Researcher: The target is the DUF86 domain-containing protein from Thermosphaera aggregans: MLDVSEKIISRATDLTNLLMLKYITMLEDLKVYEAEVESSDMSPEDKEATLSMINLLKNIVVKEIYSLAAEGLFNGNNAHEGVTF

The starting nanobody, numbered sequentially along the chain: EVQLVESGGGLVQAGGSLRLSCAASGFSLSGGFVYWYRQAPGKEREWVAAIYPGDNTYYADSVKGRFTISRDNSKNTVYLQMNSLKPEDTAVYYCNVYIITSDPDVDSYWGQGTQVTVSS

Predicted complex (target, then binder):
């Protein structure tokens, strides 16, 4: 039987996994959207602006993924240094 | 050639054990986010377990305490050890891997699945 602290940590771990999968899915969706913009009949000016915004969003999402993956090393030891992207 | 292959499925009696393998070729699993899913006939595919870079592990409530996911980087393989199997664990089990690249981008790979059948 889990105590209160263990129940809180278990739920935070479950939510971390759910959030990670959502971020990865966002990155997949941005990849699809990027390809659609590149192959569209948008003006070159509109393509450039849209692709720049997509790249910004991709970088934000990847930063969140790395941050979230690093939180799994909450024990505060050198194990964090073994997570490389 | 890039490939992701599951193995280790079969027929087992309730209470038994199986170990599934998910072997990658053409890319490294060590930096990957690896997921196991399962799908029973007439049901939606459901998530079972995950292992992240750095080897943090996550489990669905229905399998916690019975299943263990692990990674062996020297064999470029992820395992799902399934103990205390129940008839409701009967499904095709799929391995799915996400790799985040430097662009940044994400590559996604799916195996073809391995059948697990648990008889009463």
């Amino acid at each position: 039987m889990l105590d209160v602290s263990e129940k809180i940590i278990s739920r935070a771990t479950d939510l971390t996994n759910l959030l990670m999968l959502k971020y990865i899915t966002m990155l997949e969706d941005l990849k699809v959207y990027e390809a659609e913009v590149e192959s569209s009949d948008m003006s070159p000016e509109d393509k450039e602006a849209t692709l720049s915004m997509i790249n910004l969003l991709k970088n934000i999402v990847v930063k969140e993924i790395y941050s979230l993956a690093a939180e799994g090393l909450f024990n505060g030891n050198n194990a964090h240094e073994g997570v490389t992207f | 050639e890039v490939q992701l292959v599951e193995s280790g499925g079969g027929l087992v009696q309730a209470g038994g054990s199986l170990r599934l393998s998910c072997a990658a070729s053409g890319f490294s699993l060590s930096g990957g986010f690896v997921y196991w899913y399962r799908q029973a006939p007439g049901k939606e595919r459901e998530w079972v377990a995950a292992i992240y870079p750095g080897d943090n592990t996550y489990y669905a409530d229905s399998v916690k305490g019975r299943f263990t996911i692990s990674r062996d980087n020297s064999k470029n393989t992820v395992y799902l050890q399934m103990n205390s199997l129940k008839p409701e664990d009967t499904a095709v089990y799929y391995c799915n891997v996400y790799i985040i690249t430097s662009d940044p981008d994400v590559d996604s790979y799916w195996g073809q699945g391995t059948q697990v059948t648990v008889s009463s």

Modeller: All structures and binding effects here are computed estimates that only experiments could confirm.

Researcher: Is predicted binding lower or higher after the binder edits Y52I in CDR2 and D105N in CDR3?

Modeller: Much lower. Y52 hydrogen-bonds to target N17 and rests against M20, while D105 lies against target K31. Isoleucine cannot make that side-chain bond, and asparagine removes a charge. No reliable pose emerges, and either edit could be responsible. The starting design remains the incumbent.

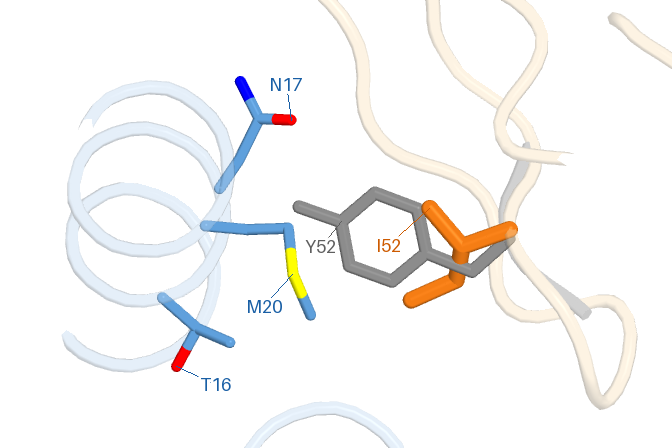
Y52I overlaid on the earlier pose near T16, N17 and M20, with the old side chain gray, the new one orange and target residues blue. The close-ups each come from a single predicted structure, whose polar contacts are dashed; the description keeps to bonds found in a majority of the models.

Researcher: Does N56G, in CDR2, make this a weaker binder in the model?

Modeller: Not weaker, just about equivalent. N56 only grazes target A69, G72 and L73, and glycine still brushes L73, so the side chain probably contributes little. The incumbent stays.

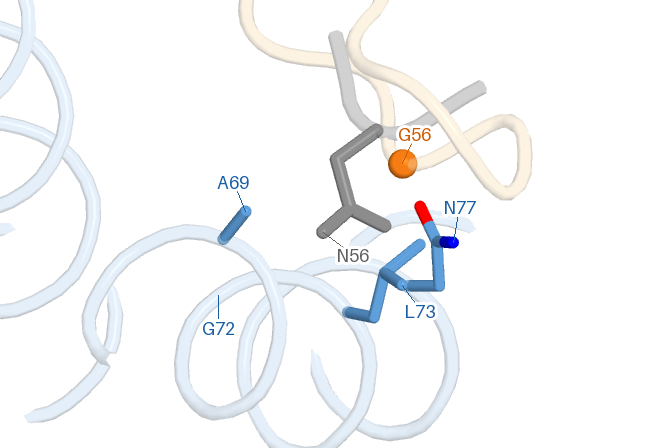
N56G with target A69, G72 and L73.

Researcher: Does V106Q, in CDR3, reduce the predicted affinity?

Modeller: Yes, it reduces it, and the pose becomes uncertain. V106 sits against target L27 and E28, with its backbone hydrogen-bonded to K31. A longer, polar glutamine may fit that spot poorly. It is dropped.

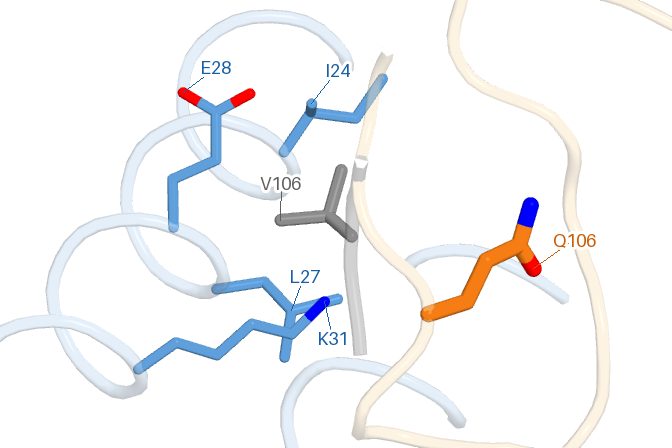
V106Q with target L27, E28 and K31.

Researcher: Is modelled binding impaired by N56G together with P104A in CDR3?

Modeller: No, it's enhanced, and this design becomes the incumbent. N56G alone changes little, which points to P104A. Proline touches target K58, N59 and V62 and makes a backbone hydrogen bond to K58, whereas alanine just leans on K58. Binder Y58 gains target T16 and binder K64 bonds to S10, though D105 leaves K31. Removing the rigid ring may let the binder settle differently.

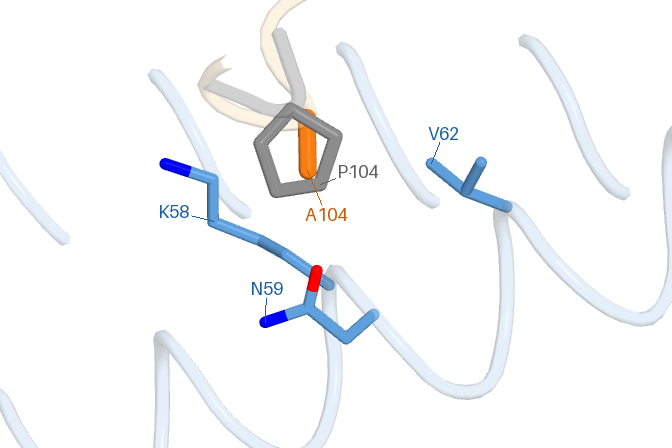
P104A with target K58, N59 and V62.

Researcher: Is predicted binding lower or higher after V106R?

Modeller: Far lower, with no dependable pose. Arginine might seem a partner for target E28, but it also brings bulk beside L27 and a like charge near K31. Taken with glutamine, this suggests a preference for something compact and nonpolar. Valine stays.

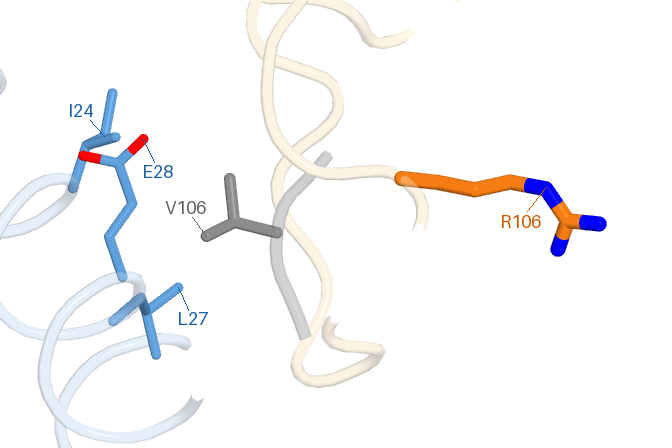
V106R overlaid on the earlier pose near target I24, L27 and E28.

Researcher: Would A104R be expected to weaken the binder?

Modeller: Yes, greatly, so alanine stays. Arginine reaches target N59 as well as K58, but the pose shifts. Despite new hydrogen bonds to target E28 and N59, binder F33, Y52 and Y58 lose their contacts with Y66, A69 and T16, respectively. A large positive side chain beside a lysine plausibly displaces the binder.

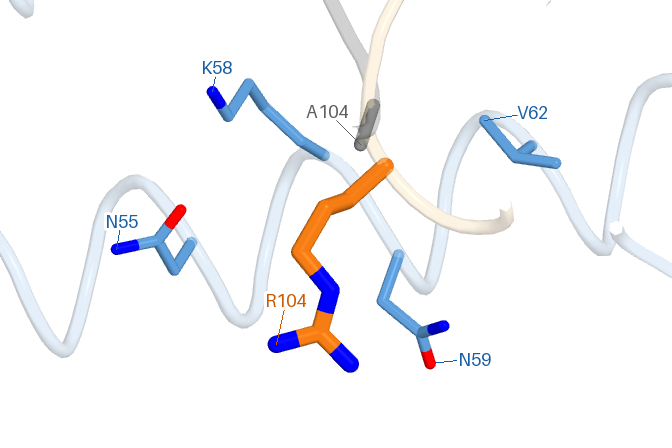
A104R with target K58, N59 and V62.

Researcher: Do G54D in CDR2 and I100R in CDR3 reduce the computed affinity?

Modeller: Yes, sharply, and no credible pose is found. G54 only skims target L73, but I100 nestles among target L27, V62, I65 and Y66. Burying a charge in that hydrophobic patch is a likely cost, although the aspartate may contribute. Neither edit is kept.

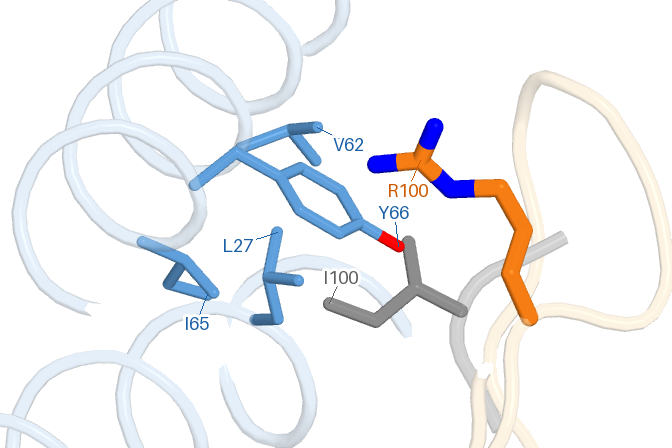
I100R overlaid on the earlier pose near target L27, V62, I65 and Y66.

Researcher: Is predicted binding impaired by F33L in CDR1, with D105N and S108K in CDR3?

Modeller: No, it's roughly preserved. Leucine keeps target M20 and I65 but loses phenylalanine's reach to I24 and Y66, while binder P53 picks up Y66 and A69. N105 trades a salt bridge with target K58 for a hydrogen bond and removes a like charge near E34. K108 pairs with target E28, which serine hardly reaches. Gains and losses may cancel, and the incumbent stays.

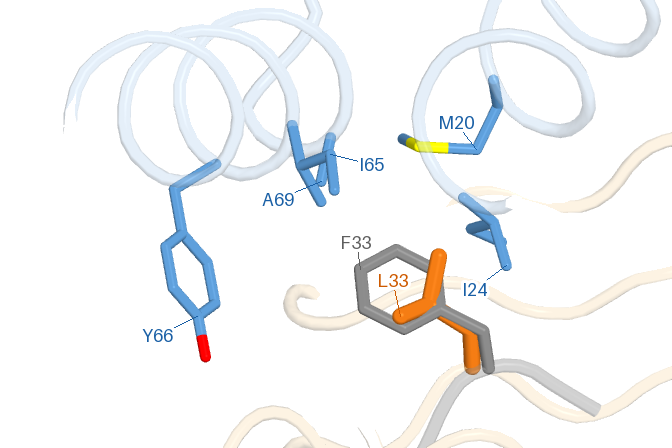
F33L with target M20, I24, I65 and Y66.

Researcher: Is modelled binding lower or higher after V34I in CDR1, Y58H in CDR2 and S102E in CDR3?

Modeller: Higher, and all three carry forward. Histidine keeps tyrosine's contacts with target T13, T16 and N17 and adds a hydrogen bond to the T13 backbone. Binder Y35 also bonds to N17, and W47 reaches L21. A smaller polar ring may suit this polar stretch of helix. Positions 34 and 102 have no consistent target contact before or after, but indirect effects are possible, so no single edit gets the credit.

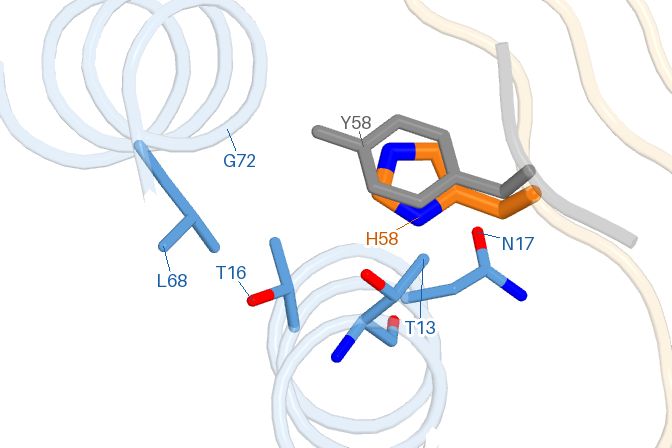
Y58H with target T13, T16 and N17.

Researcher: Do Y59K in CDR2, I100M and A104W make a weaker binder in the model?

Modeller: Yes, a much weaker one, without a trustworthy pose. Binder Y59 only brushes target D14. Methionine replaces the branched isoleucine in the hydrophobic patch, and tryptophan may crowd target K58. Their effects can't be separated, and all are dropped.

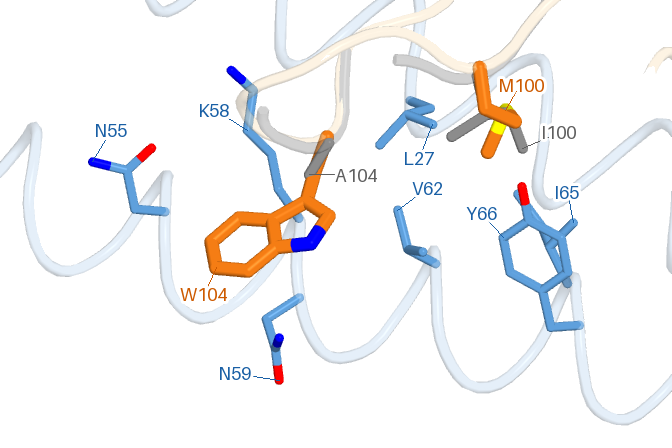
I100M and A104W with target L27, K58, V62, I65 and Y66.

Researcher: Does Y35W in CDR1, with Y52Q and H58Y, reduce the predicted affinity?

Modeller: No, it leaves it about as is. W35 and Q52 both retain hydrogen bonds to target N17. Tryptophan adds I24, glutamine loses A69, and Y58 exchanges T16 and the T13 backbone bond for contact with M20. Position 52 apparently need not be aromatic in this combination. The incumbent stays.

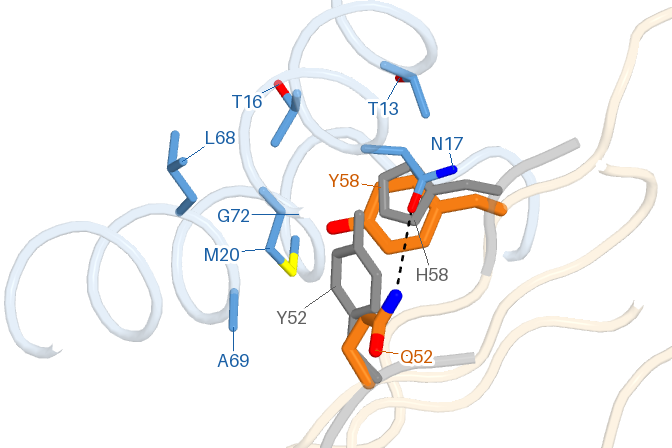
H58Y and Y52Q with target T13, T16, N17 and M20.

Researcher: Is computed binding impaired by Y35H and D105A?

Modeller: Yes, impaired, so neither is kept. The shorter histidine still touches target L21 but loses N17 and its hydrogen bond. Alanine gives up the salt bridge to target K58 and rests against K31. Binder I100 also loses V62. Either missing polar link could matter.

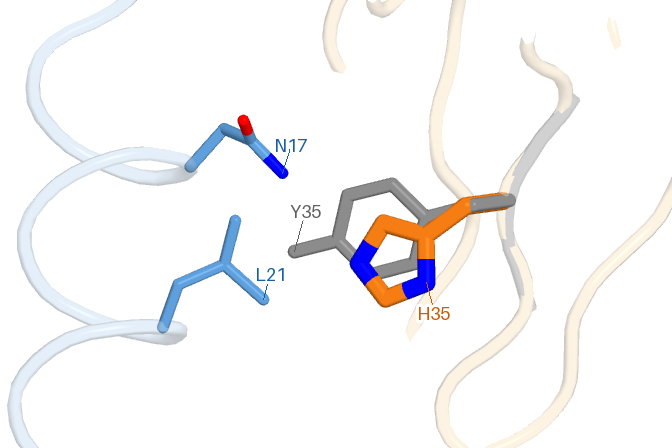
Y35H near target N17 and L21, with the old binder overlaid on the new pose.

Researcher: Is predicted binding lower or higher after S108R?

Modeller: Higher, making this the incumbent. Serine scarcely reaches target E28, whereas arginine lies along it and forms a salt bridge. Length and complementary charge probably both help, outweighing binder W47's lost contact with L21.

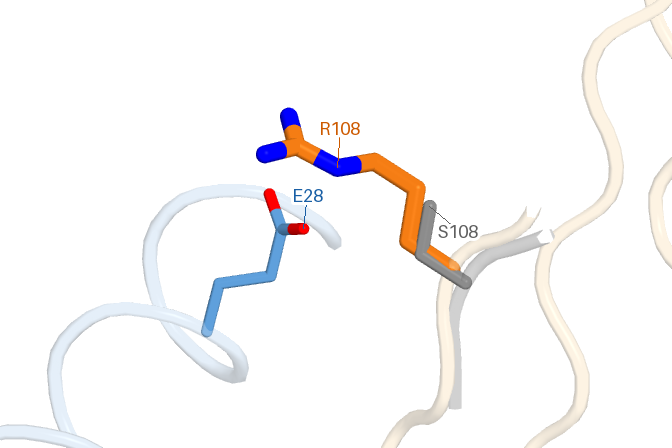
S108R with target E28.

Researcher: Would Y52L and R108K be expected to weaken the binder?

Modeller: Yes, severely. Leucine keeps target M20 but loses A69 and the hydrogen bond to N17, and binder Y35 loses its N17 bond too. Lysine retains the E28 salt bridge without arginine's packing. I suspect the loss at N17 matters more, though the edits aren't separated. Both are dropped.

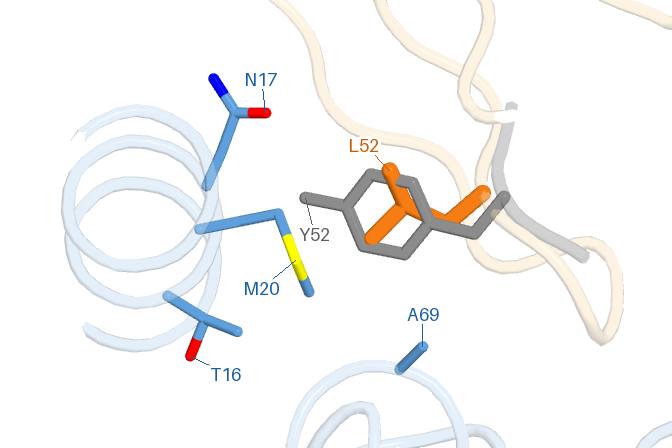
Y52L with target N17, M20 and A69.

Researcher: Does G54R reduce the modelled affinity?

Modeller: Yes, it reduces it, so glycine stays. Both residues only graze target L73, and the contacts don't explain the loss. The loop may depend on glycine's backbone freedom.

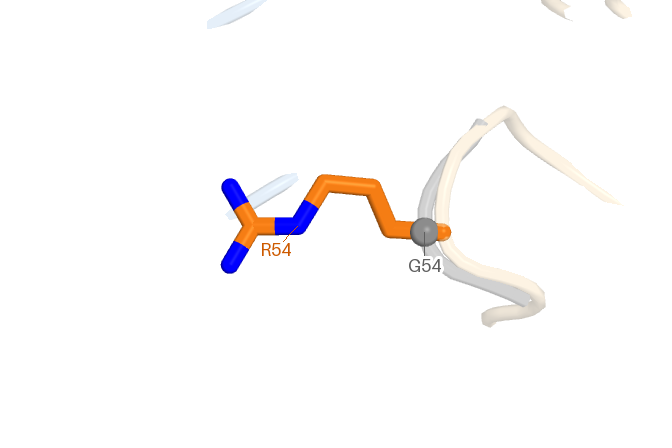
G54R, with no target residue close enough to be drawn.

Researcher: Is predicted binding impaired by Y35W and D105E?

Modeller: Yes, impaired, and the incumbent stays. Tryptophan keeps the bond to target N17 and adds M20 and I24. Glutamate keeps the negative charge but loses the salt bridge to target K58 and only brushes K31. Y35W is tolerated in its earlier combination, which casts suspicion on D105E without proving it.

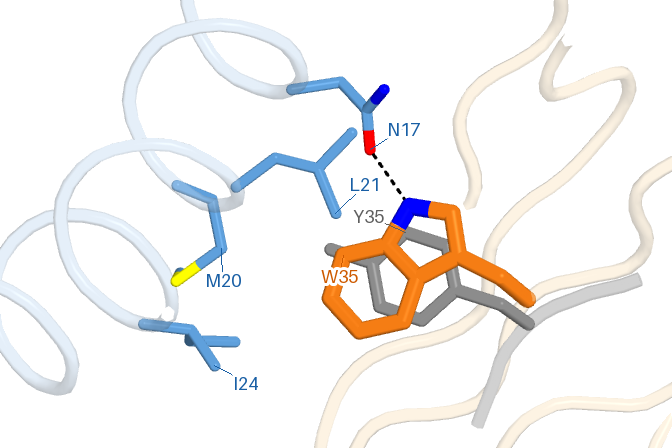
Y35W with target N17, M20, L21 and I24.

Researcher: Is computed binding lower or higher after A104G?

Modeller: Lower, so alanine stays. In the incumbent it rests against target K58 and N59, whereas glycine only skims L27, K58 and V62. Binder I100 loses packing against V62 and Y66, though it gains I24 and a backbone bond to Y66. The methyl group may help seat the loop.

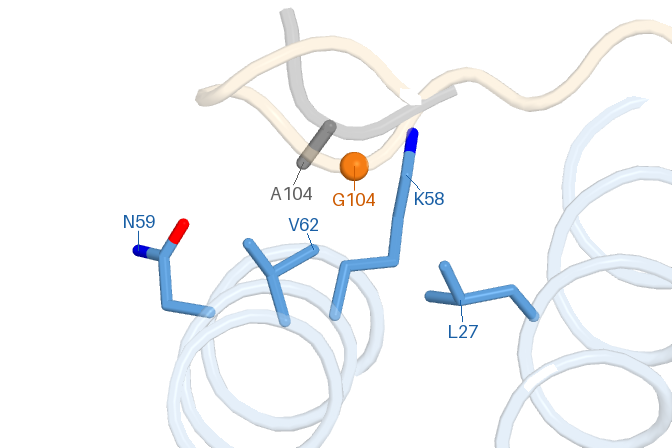
A104G with target K58, N59 and V62.

Researcher: Do Y52P, G56V and A104P make a weaker binder in the model?

Modeller: Yes, far weaker, and no convincing pose appears. P52 has no side-chain group to bond with target N17, valine adds bulk near L73, and P104 restores a rigid ring beside K58. Any of these might disturb the loops, and none is kept.

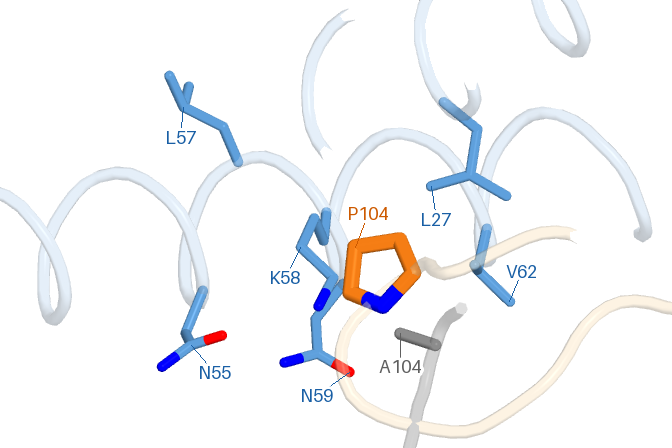
A104P overlaid on the earlier pose near target K58, N59 and V62.

Researcher: Do Y52P, H58S and A104P reduce the predicted affinity?

Modeller: Yes, greatly, so the incumbent stays. P104 regains the backbone bond to target K58 and contact with V62. Binder positions 52 and 35 both lose their bonds to target N17, while serine trades T13 and T16 for D14 and N17. New bonds to N17 from S58 and the G56 backbone apparently don't compensate, suggesting that it matters which residues hold N17.

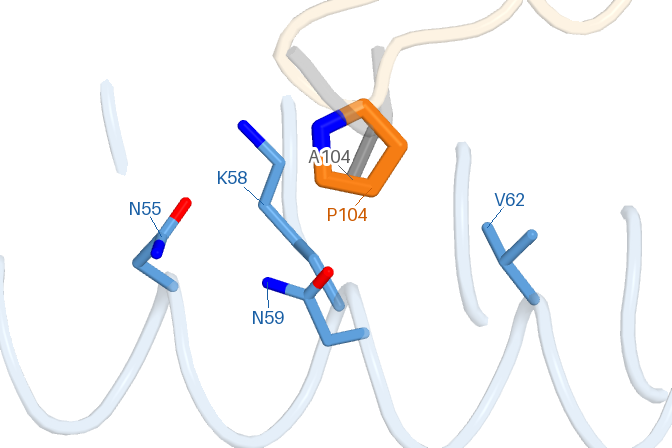
A104P with target K58, N59 and V62.

Researcher: Which design is best overall?

Modeller: The one carrying V34I, N56G, Y58H, S102E, P104A and S108R. It is predicted to bind far better than the start, with moderate confidence in the interface.

Its sequence is: EVQLVESGGGLVQAGGSLRLSCAASGFSLSGGFIYWYRQAPGKEREWVAAIYPGDGTHYADSVKGRFTISRDNSKNTVYLQMNSLKPEDTAVYYCNVYIITEDADVDRYWGQGTQVTVSS

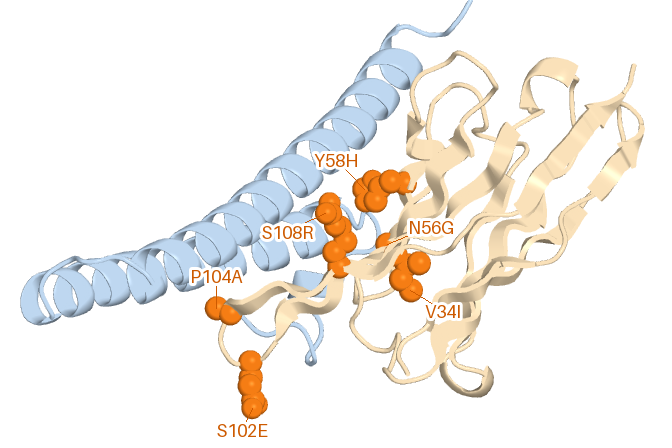
The final complex, with the target pale blue, the binder pale orange and side chains that differ from the start as orange spheres.

Researcher: What does this target want from a binder?

Modeller: The predictions favor hydrogen-bonding side chains at binder positions 35 and 52, directed at target N17, with H58 lying against T13 and T16. Binder F33, Y98 and I100 supply nonpolar cover for the patch formed by target M20, I24, L27, V62, I65 and Y66. In CDR3, they favor alanine at 104, compact valine at 106 and complementary charges: binder D105 to target K58, D107 to K31 and R108 to E28. Support for individual residues is firmest at 104, 106 and 108, where single edits isolate the effect.

They disfavor arginine at 54, 104 or 106, glutamine at 106 and glycine at 104. Judging only from combined edits, they also argue against a charge at 100 and against side chains at 52 that cannot hydrogen-bond to N17.